Researcher: The target is a PaaI family thioesterase from Candidatus Thiosymbion oneisti: MSGEHSALSPIARCLRPPPPDAGVVVGGIYRYGDGVRADFLAPHEYQGHPGIVHGGVSAMLLDEVMGYAVVANQATHAITQRLRITYISPVPTGENHYLQAQLESFEGDFGVVLGNIFNQEGELLVTATGLFRLENDIAANFALRDSQTGIQPTPESRD

The starting design is an 81-residue minibinder: MSEQEMLTEAFGFVPLPFDPVMEEYRESVEREEGPDGPTTTLSAEAVYRNADDPSIRRTLAVDVTLDDAGTIMDIEIERLN

Predicted structure:
């Protein structure tokens, strides 16, 4: 790839998130209903258009939380095979949002997962579906297992 | 930050350790009439190898759909291998 794609590099802009910061998710990923939930607040440095969370950042958050929905009670990890994201409304930076994900079904060796980003009013802003391959070989996933086993119980102080 | 480094960071939601070096890249543009007017789909396919182990290769396919104002409506990312 060259930096000479100025006219047609919308793909590069979509895949060009700001530097990652581990602190975007507030309070970790936790069980919620039949799936998992994560609360997040993206600082302005994660913006794409001014004041709006970059689409690539939303995609990374959805992928991570949706993976946890697959492996919620297993000492395994999930590998993303396909992720489709539909951007319904902007996600403002500097505001609290929440992300919910749940495993819907299996399609062969893949878990079919739904993930959604909501604002604090419960309005759907971004929706995603994905296919996640389960990896049960402990030797193959030992480097990632701790990050995917960090699902927390539902906090009592949250709705 | 280079385009390759940004793709590496965006690709970082892949759960395995990944240290990619882009070997191949193709893109195309397709215009379509949609339910709410014309849309443009930008498609790319990239082949990455692991910097430390050249036998590890991944192919990523990305489709980005834009409305006529250039706003992203949809992104599809697929790992082809």
């Amino acid at each position: 790839m060259s930096g000479e794609h100025s006219a047609l590099s919308p793909i590069a802009r979509c895949l060009r998130p700001p530097p990652p910061d581990a602190g975007v998710v507030v309070g970790g990923i936790y069980r919620y209903g039949d799936g998992v939930r994560a609360d997040f607040l993206a600082p302005h440095e994660y913006q794409g258009h001014p004041g709006i969370v970059h689409g690539g950042v939303s995609a990374m958050l959805l992928d991570e939380v949706m993976g946890y929905a697959v492996v919620a009670n297993q000492a395994t990890h999930a590998i993303t095979q396909r992720l489709r994201i539909t951007y319904i409304s902007p996600v403002p930076t500097g505001e609290n949002h929440y992300l919910q994900a749940q495993l819907e079904s299996f399609e062969g060796d893949f878990g079919v997962v739904l993930g959604n980003i909501f604002n604090q009013e419960g309005e759907l802003l971004v929706t995603a579906t994905g296919l996640f391959r389960l990896e049960n070989d402990i030797a193959a996933n030992f480097a990632l297992r701790d990050s995917q086993t960090g699902i927390q119980p539902t906090p009592e102080s949250r709705d | 930050m280079s385009e390759q480094e940004m793709l590496t960071e965006a690709f970082g939601f892949v759960p395995l350790p990944f240290d990619p070096v882009m070997e191949e890249y193709r893109e195309s543009v397709e215009r379509e009439e949609g339910p709410d007017g014309p849309t443009t789909t930008l498609s790319a396919e990239a082949v990455y190898r692991n910097a430390d182990d050249p036998s590890i290769r991944r192919t990523l396919a990305v489709d980005v759909t834009l409305d006529d104002a250039g706003t992203i409506m949809d992104i599809e990312i697929e790992r082809l291998n």

Where do they meet?

Modeller: The binder's fourth strand pairs with the target's strand from Gln81 to Tyr87, while its first helix lies against target Leu15 and Arg16. All structures and outcomes here, including any gain or loss in binding, are computed rather than measured. Each round is compared with the baseline, the best design so far.

Researcher: What does Glu76→Asp do, on the binder's fourth strand?

Modeller: It scores above the start and becomes the baseline. Glu76 rests against target Arg84; Asp keeps that contact and adds a salt bridge to target Arg82. The shorter side chain probably places its charge better.

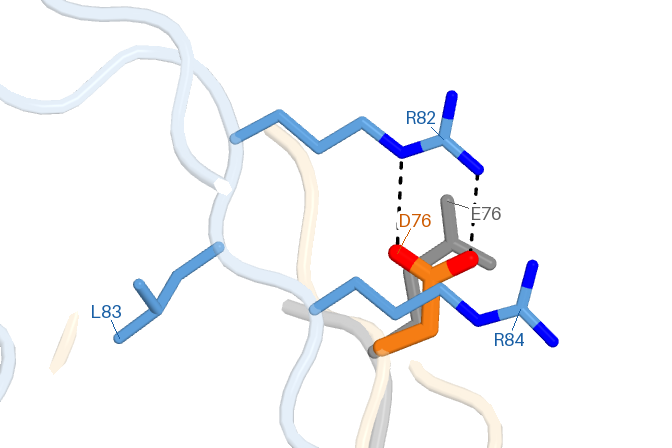
Glu76→Asp beside target Arg82, Leu83 and Arg84, with the old side chain gray, the new orange and the target blue. Here and below, any dashes link polar atoms that lie close in one sampled model; the text goes by what most predictions agree on, which may be fewer bonds.

Researcher: And Ala10→Tyr + Glu27→Val + Ile77→Trp?

Modeller: That scores below the baseline. Trp77 keeps the backbone bond to target Leu83 and adds packing there and on Thr80 and Arg82. But the binder shifts, Tyr10 loses alanine's contact with target Ala12, and Val27 makes no lasting contact. The added bulk may fit poorly.

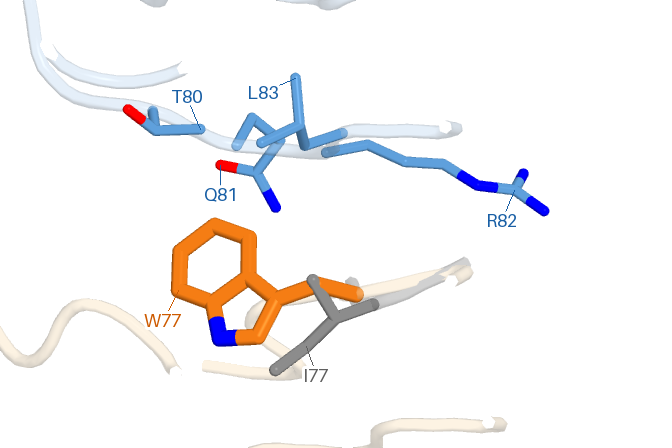
Ile77→Trp with target Thr80, Gln81, Arg82 and Leu83.

Researcher: What about Phe11→Leu + Ile77→Ser?

Modeller: The pair scores far below the baseline, with no reliable binding position predicted. Binder Phe11 had covered target Ile11 and Leu15, and Ile77 had paired with target Leu83. Both edits remove hydrophobic bulk, and either could be responsible.

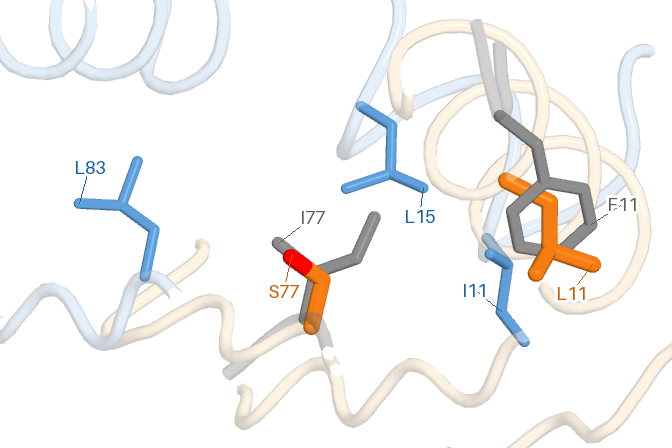
Phe11→Leu + Ile77→Ser overlaid on the earlier pose, with target Ile11, Leu15 and Leu83.

Researcher: Met6→Arg + Phe13→Gln, in the first helix?

Modeller: This also scores far below. Arg6 gives up methionine's contact with target Leu8. Phe13 had lain against target Asp63 and Leu83, whereas Gln only grazes Met60, and the binder moves. Polar side chains seem poor substitutes for this packing.

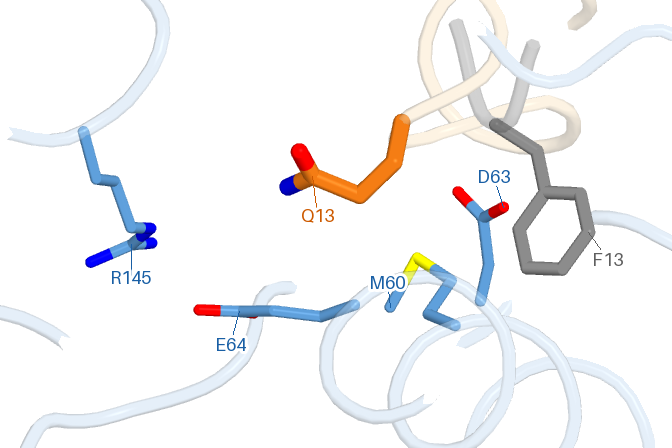
Phe13→Gln with target Met60, Asp63, Glu64 and Arg145.

Researcher: How does Ala44→Tyr + Asp74→Tyr fare?

Modeller: It scores below the baseline. Tyr44, on the second strand, leans more fully on target Ile11. Tyr74 lies across target Arg84 and Thr86 but loses aspartate's hydrogen bond to Thr86. The pose changes, and the extra packing apparently cannot compensate.

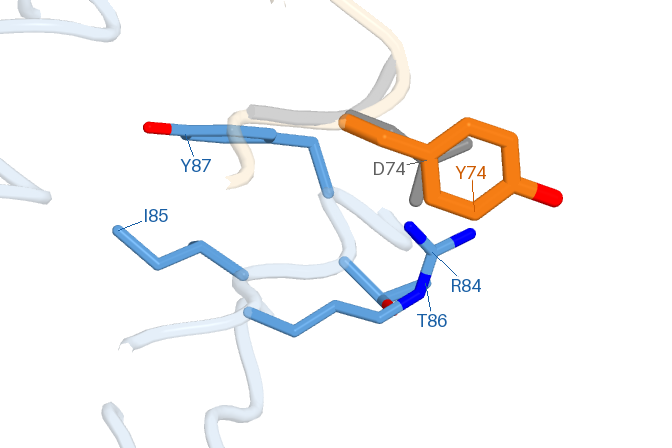
Asp74→Tyr with target Arg84, Ile85, Thr86 and Tyr87.

Researcher: What happens with Val14→His?

Modeller: It scores about level with the baseline and is not kept. Valine skims target Thr80; histidine settles against target Ile79. Binder Glu9 meanwhile loses its salt bridge to target Arg16, so gains and losses may cancel.

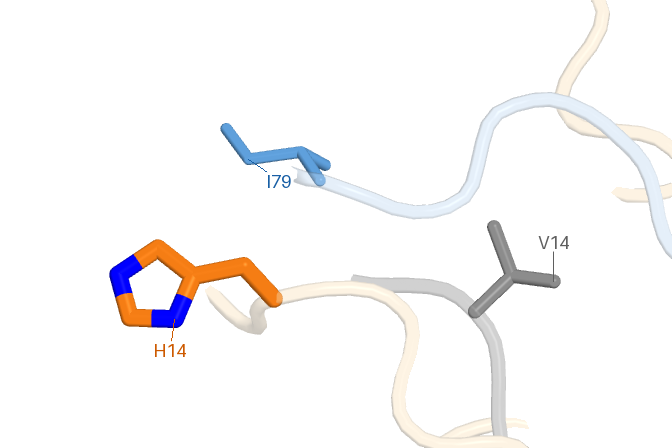
Val14→His beside target Ile79.

Researcher: And Glu9→Trp + Ser43→Ile + Ile72→Arg?

Modeller: Together they score far below the baseline. Trp9 trades the bridge to target Arg16 for contact with His54, Gly56 and Ala59. Arg72, in a loop, leaves target Cys14 and Tyr87 for Thr86, while Ile43 has no stable partner. The binder moves, plausibly because its charged and hydrophobic anchors are disturbed.

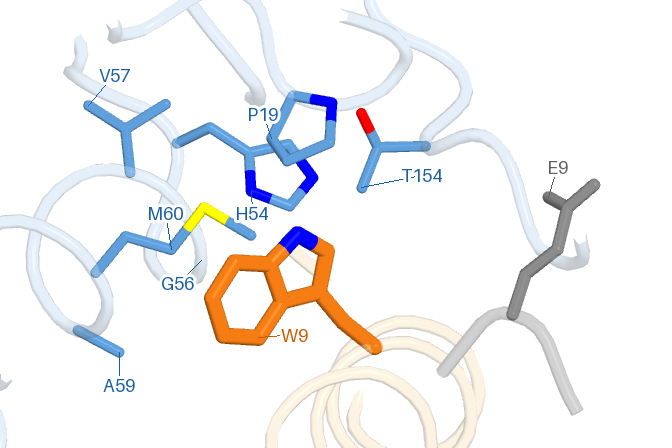
Glu9→Trp with nearby target residues, including His54, Gly56, Ala59 and Met60.

Researcher: What does Phe13→Tyr do alone?

Modeller: It scores below the baseline. The ring leaves target Asp63 and Leu83 for Met60, the binder shifts, and binder Glu78 loses a salt bridge to target Arg82. The added hydroxyl may be hard to accommodate where phenylalanine sat.

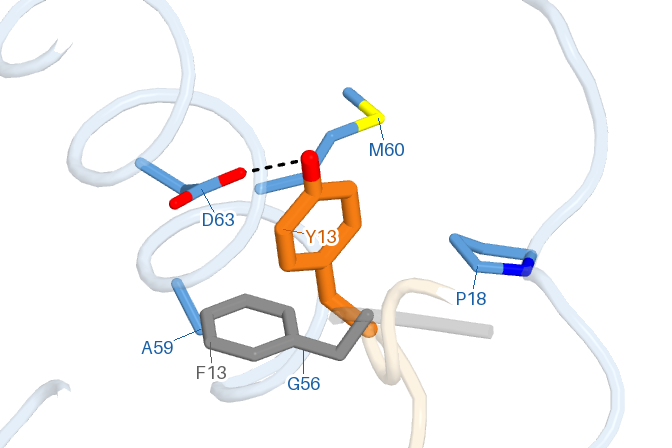
Phe13→Tyr with target Pro18, Gly56, Ala59, Met60 and Asp63.

Researcher: What about Val14→His + Pro15→Phe + Thr65→Ile?

Modeller: This set scores above the baseline and replaces it. His14 now hydrogen-bonds to target Asp63, touches Glu64 and pairs its backbone with Thr80. Phe15 covers target Thr80 and Gln81, where proline had touched Ile79. Ile65 makes no lasting contact. Since His14 alone brought no gain, removing the rigid proline may let it reach new partners, though Ile65 could contribute.

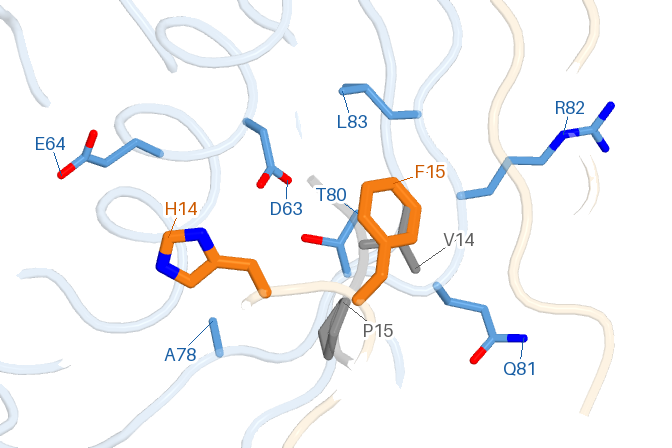
Val14→His + Pro15→Phe with target residues including Asp63, Glu64, Thr80 and Gln81.

Researcher: And Met6→Arg by itself?

Modeller: It scores below the new baseline. Methionine only brushes target Pro17; arginine lies against target Leu8, while the binder's own Pro17 loses target Ile79. That loss may outweigh the new contact.

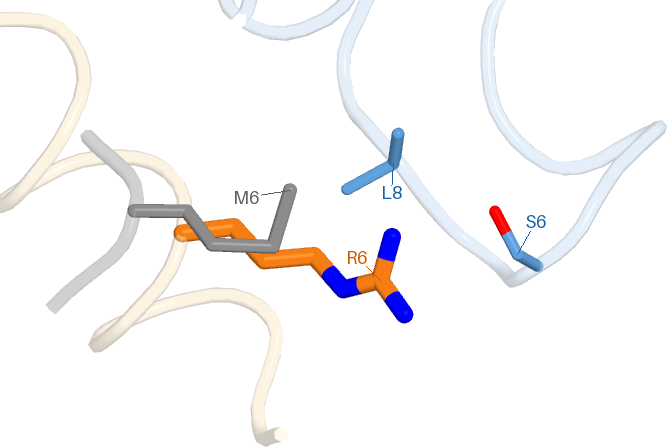
Met6→Arg with target Ser6 and Leu8.

Researcher: Pro35→Glu + Ala69→Asp, both in loops?

Modeller: They score below the baseline. Position 35 has no lasting target contact either way, and position 69 still just grazes target His49. The contacts do not explain the drop.

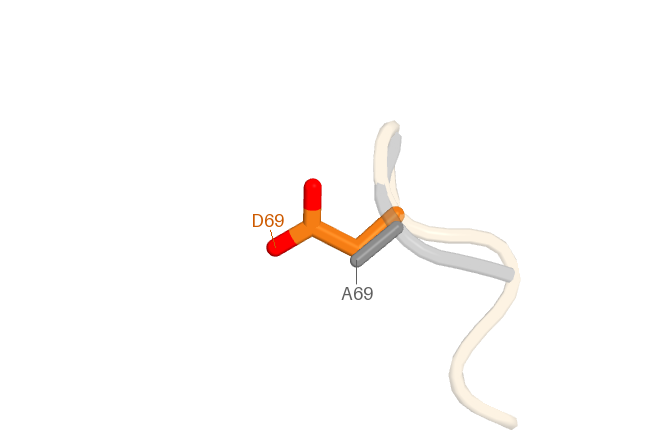
Ala69→Asp, with no target residue close enough to draw.

Researcher: How about Asp19→Tyr + Asp76→Arg + Arg79→Ser?

Modeller: That scores far below the baseline. Arg76 forfeits the salt bridge to target Arg82 and puts positive charge beside target Arg84, which is probably unfavorable. Ser79 keeps the backbone bonds to target Gln81 and removes a like charge near Arg133, but the binder shifts and its His14 loses the bond to target Asp63. Position 19 stays uninvolved.

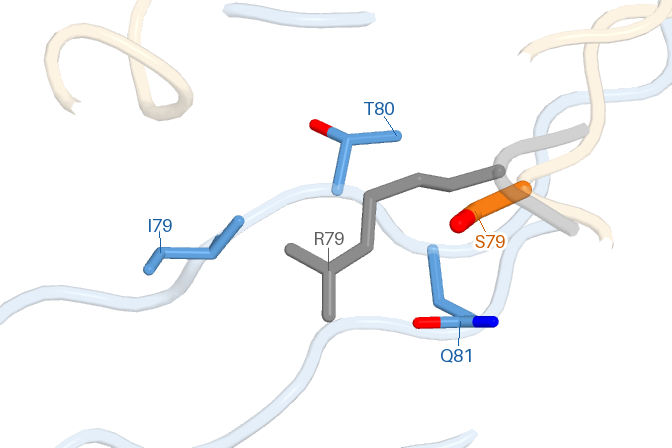
Arg79→Ser with target Ile79, Thr80 and Gln81.

Researcher: And Phe13→Met + Asp52→Arg?

Modeller: The result scores below the baseline. Phe13 has no stable partner at this stage, while Met reaches target Met60 and Asp63. Binder Pro17 loses target Ile79, and loop position 52 remains out of contact. The cause is unclear.

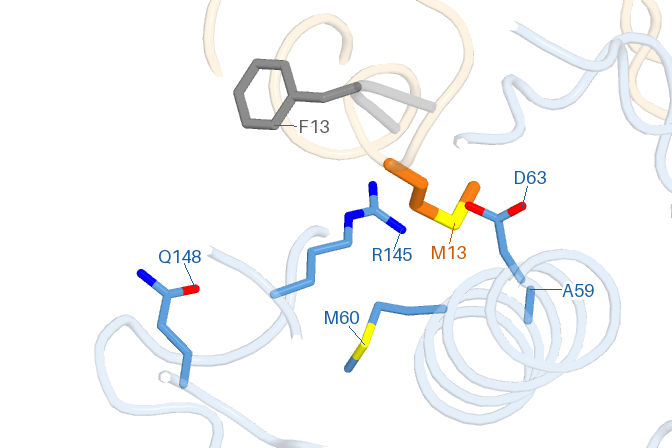
Phe13→Met with target residues including Ala59, Met60 and Asp63.

Researcher: What does Asp19→His + Asp76→Leu give?

Modeller: A design that scores far below the baseline. Leu76 lies against target Arg82 and Arg84 but cannot pair with their charges, and binder Glu78 loses its bridge to Arg82 too. His19 has no lasting contact. Losing the acid at 76 is the likelier cause, although both rounds that remove it also change Asp19.

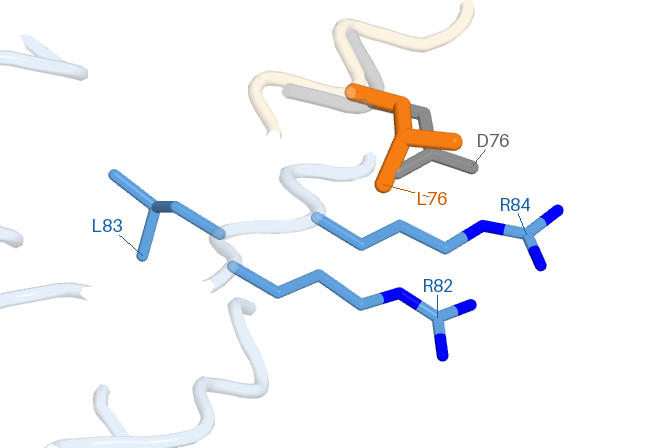
Asp76→Leu with target Arg82, Leu83 and Arg84.

Researcher: And Phe13→Ile + Asp19→Leu + Ile72→Thr?

Modeller: These score below the baseline. Ile72 had touched target Cys14, Gly55 and Tyr87; the smaller, polar threonine retains only Tyr87. Neither Ile13 nor Leu19 finds a partner, and the binder shifts. Weaker hydrophobic packing at 72 is one plausible reason.

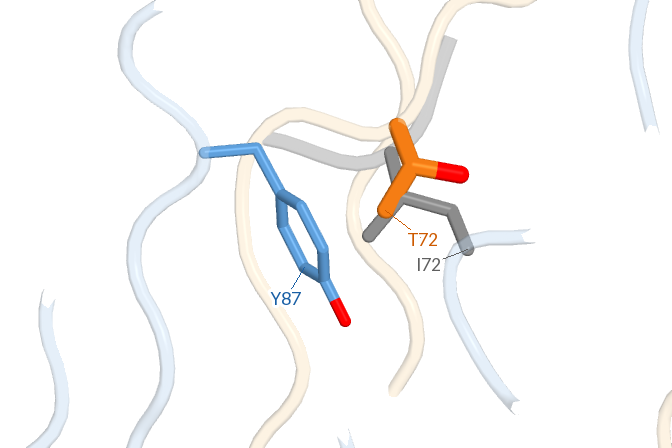
Ile72→Thr beside target Tyr87.

Researcher: What about Gln4→Phe + Val64→Ile?

Modeller: The pair scores above the baseline and is kept. Neither new side chain holds a target contact, and position 64, on the third strand, actually loses target Cys14. The pose changes, taking binder Phe11 from target Leu15 onto Gly56, Ala59 and Met60. The benefit may be indirect, through reseating the helix, and neither edit can be credited alone.

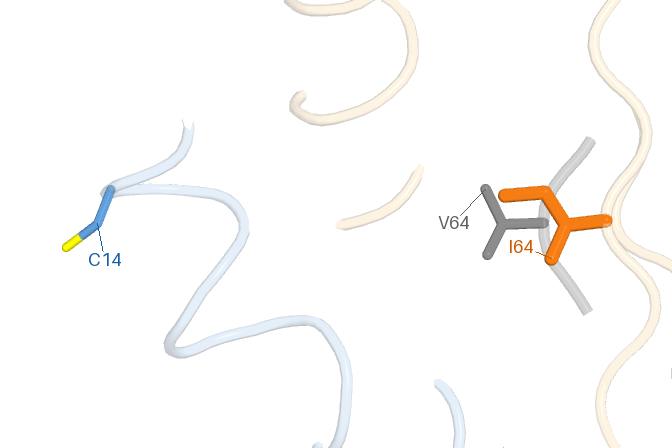
Val64→Ile near target Cys14.

Researcher: Which design is best overall?

Modeller: That one, which scores far above the start and has a confidently predicted interface. It carries Gln4→Phe + Val14→His + Pro15→Phe + Val64→Ile + Thr65→Ile + Glu76→Asp.

Its sequence is: MSEFEMLTEAFGFHFLPFDPVMEEYRESVEREEGPDGPTTTLSAEAVYRNADDPSIRRTLAVDIILDDAGTIMDIDIERLN

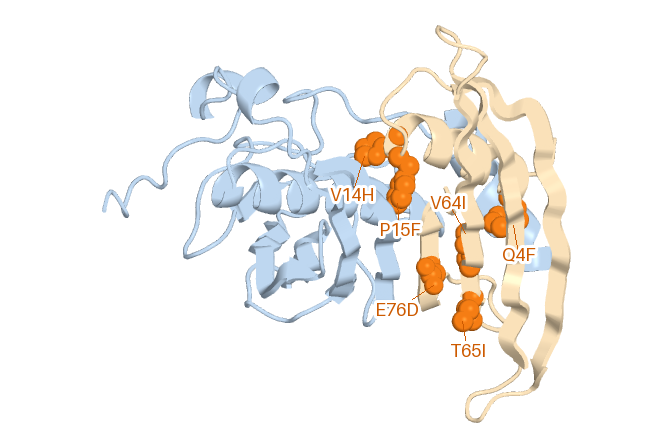
The final complex, with the target pale blue, the binder pale orange and changed side chains as orange spheres.

Researcher: So what does this target want from a binder?

Modeller: The predictions favor a strand whose backbone, at binder positions 73, 75, 77 and 79, pairs with target Tyr87, Ile85, Leu83 and Gln81. Along it they favor acids: Asp76 and Glu78 for target Arg82, and Asp74 for a hydrogen bond to Thr86. Hydrophobic Ile72 and Ile75 cover target Tyr87.

On the helix, they favor aromatic Phe11 against target Gly56, Ala59 and Met60, and hydrogen-bonding His14 at target Asp63, accompanied by Phe15 against Thr80 and Leu83.

They disfavor Tyr at binder position 13 and Arg at 6. Less certainly, since these edits came in combinations, they argue against other replacements of Phe13, a basic or hydrophobic residue at 76, polar residues at 72, and Trp or Ser at 77. Added contacts alone do not reliably improve predicted binding.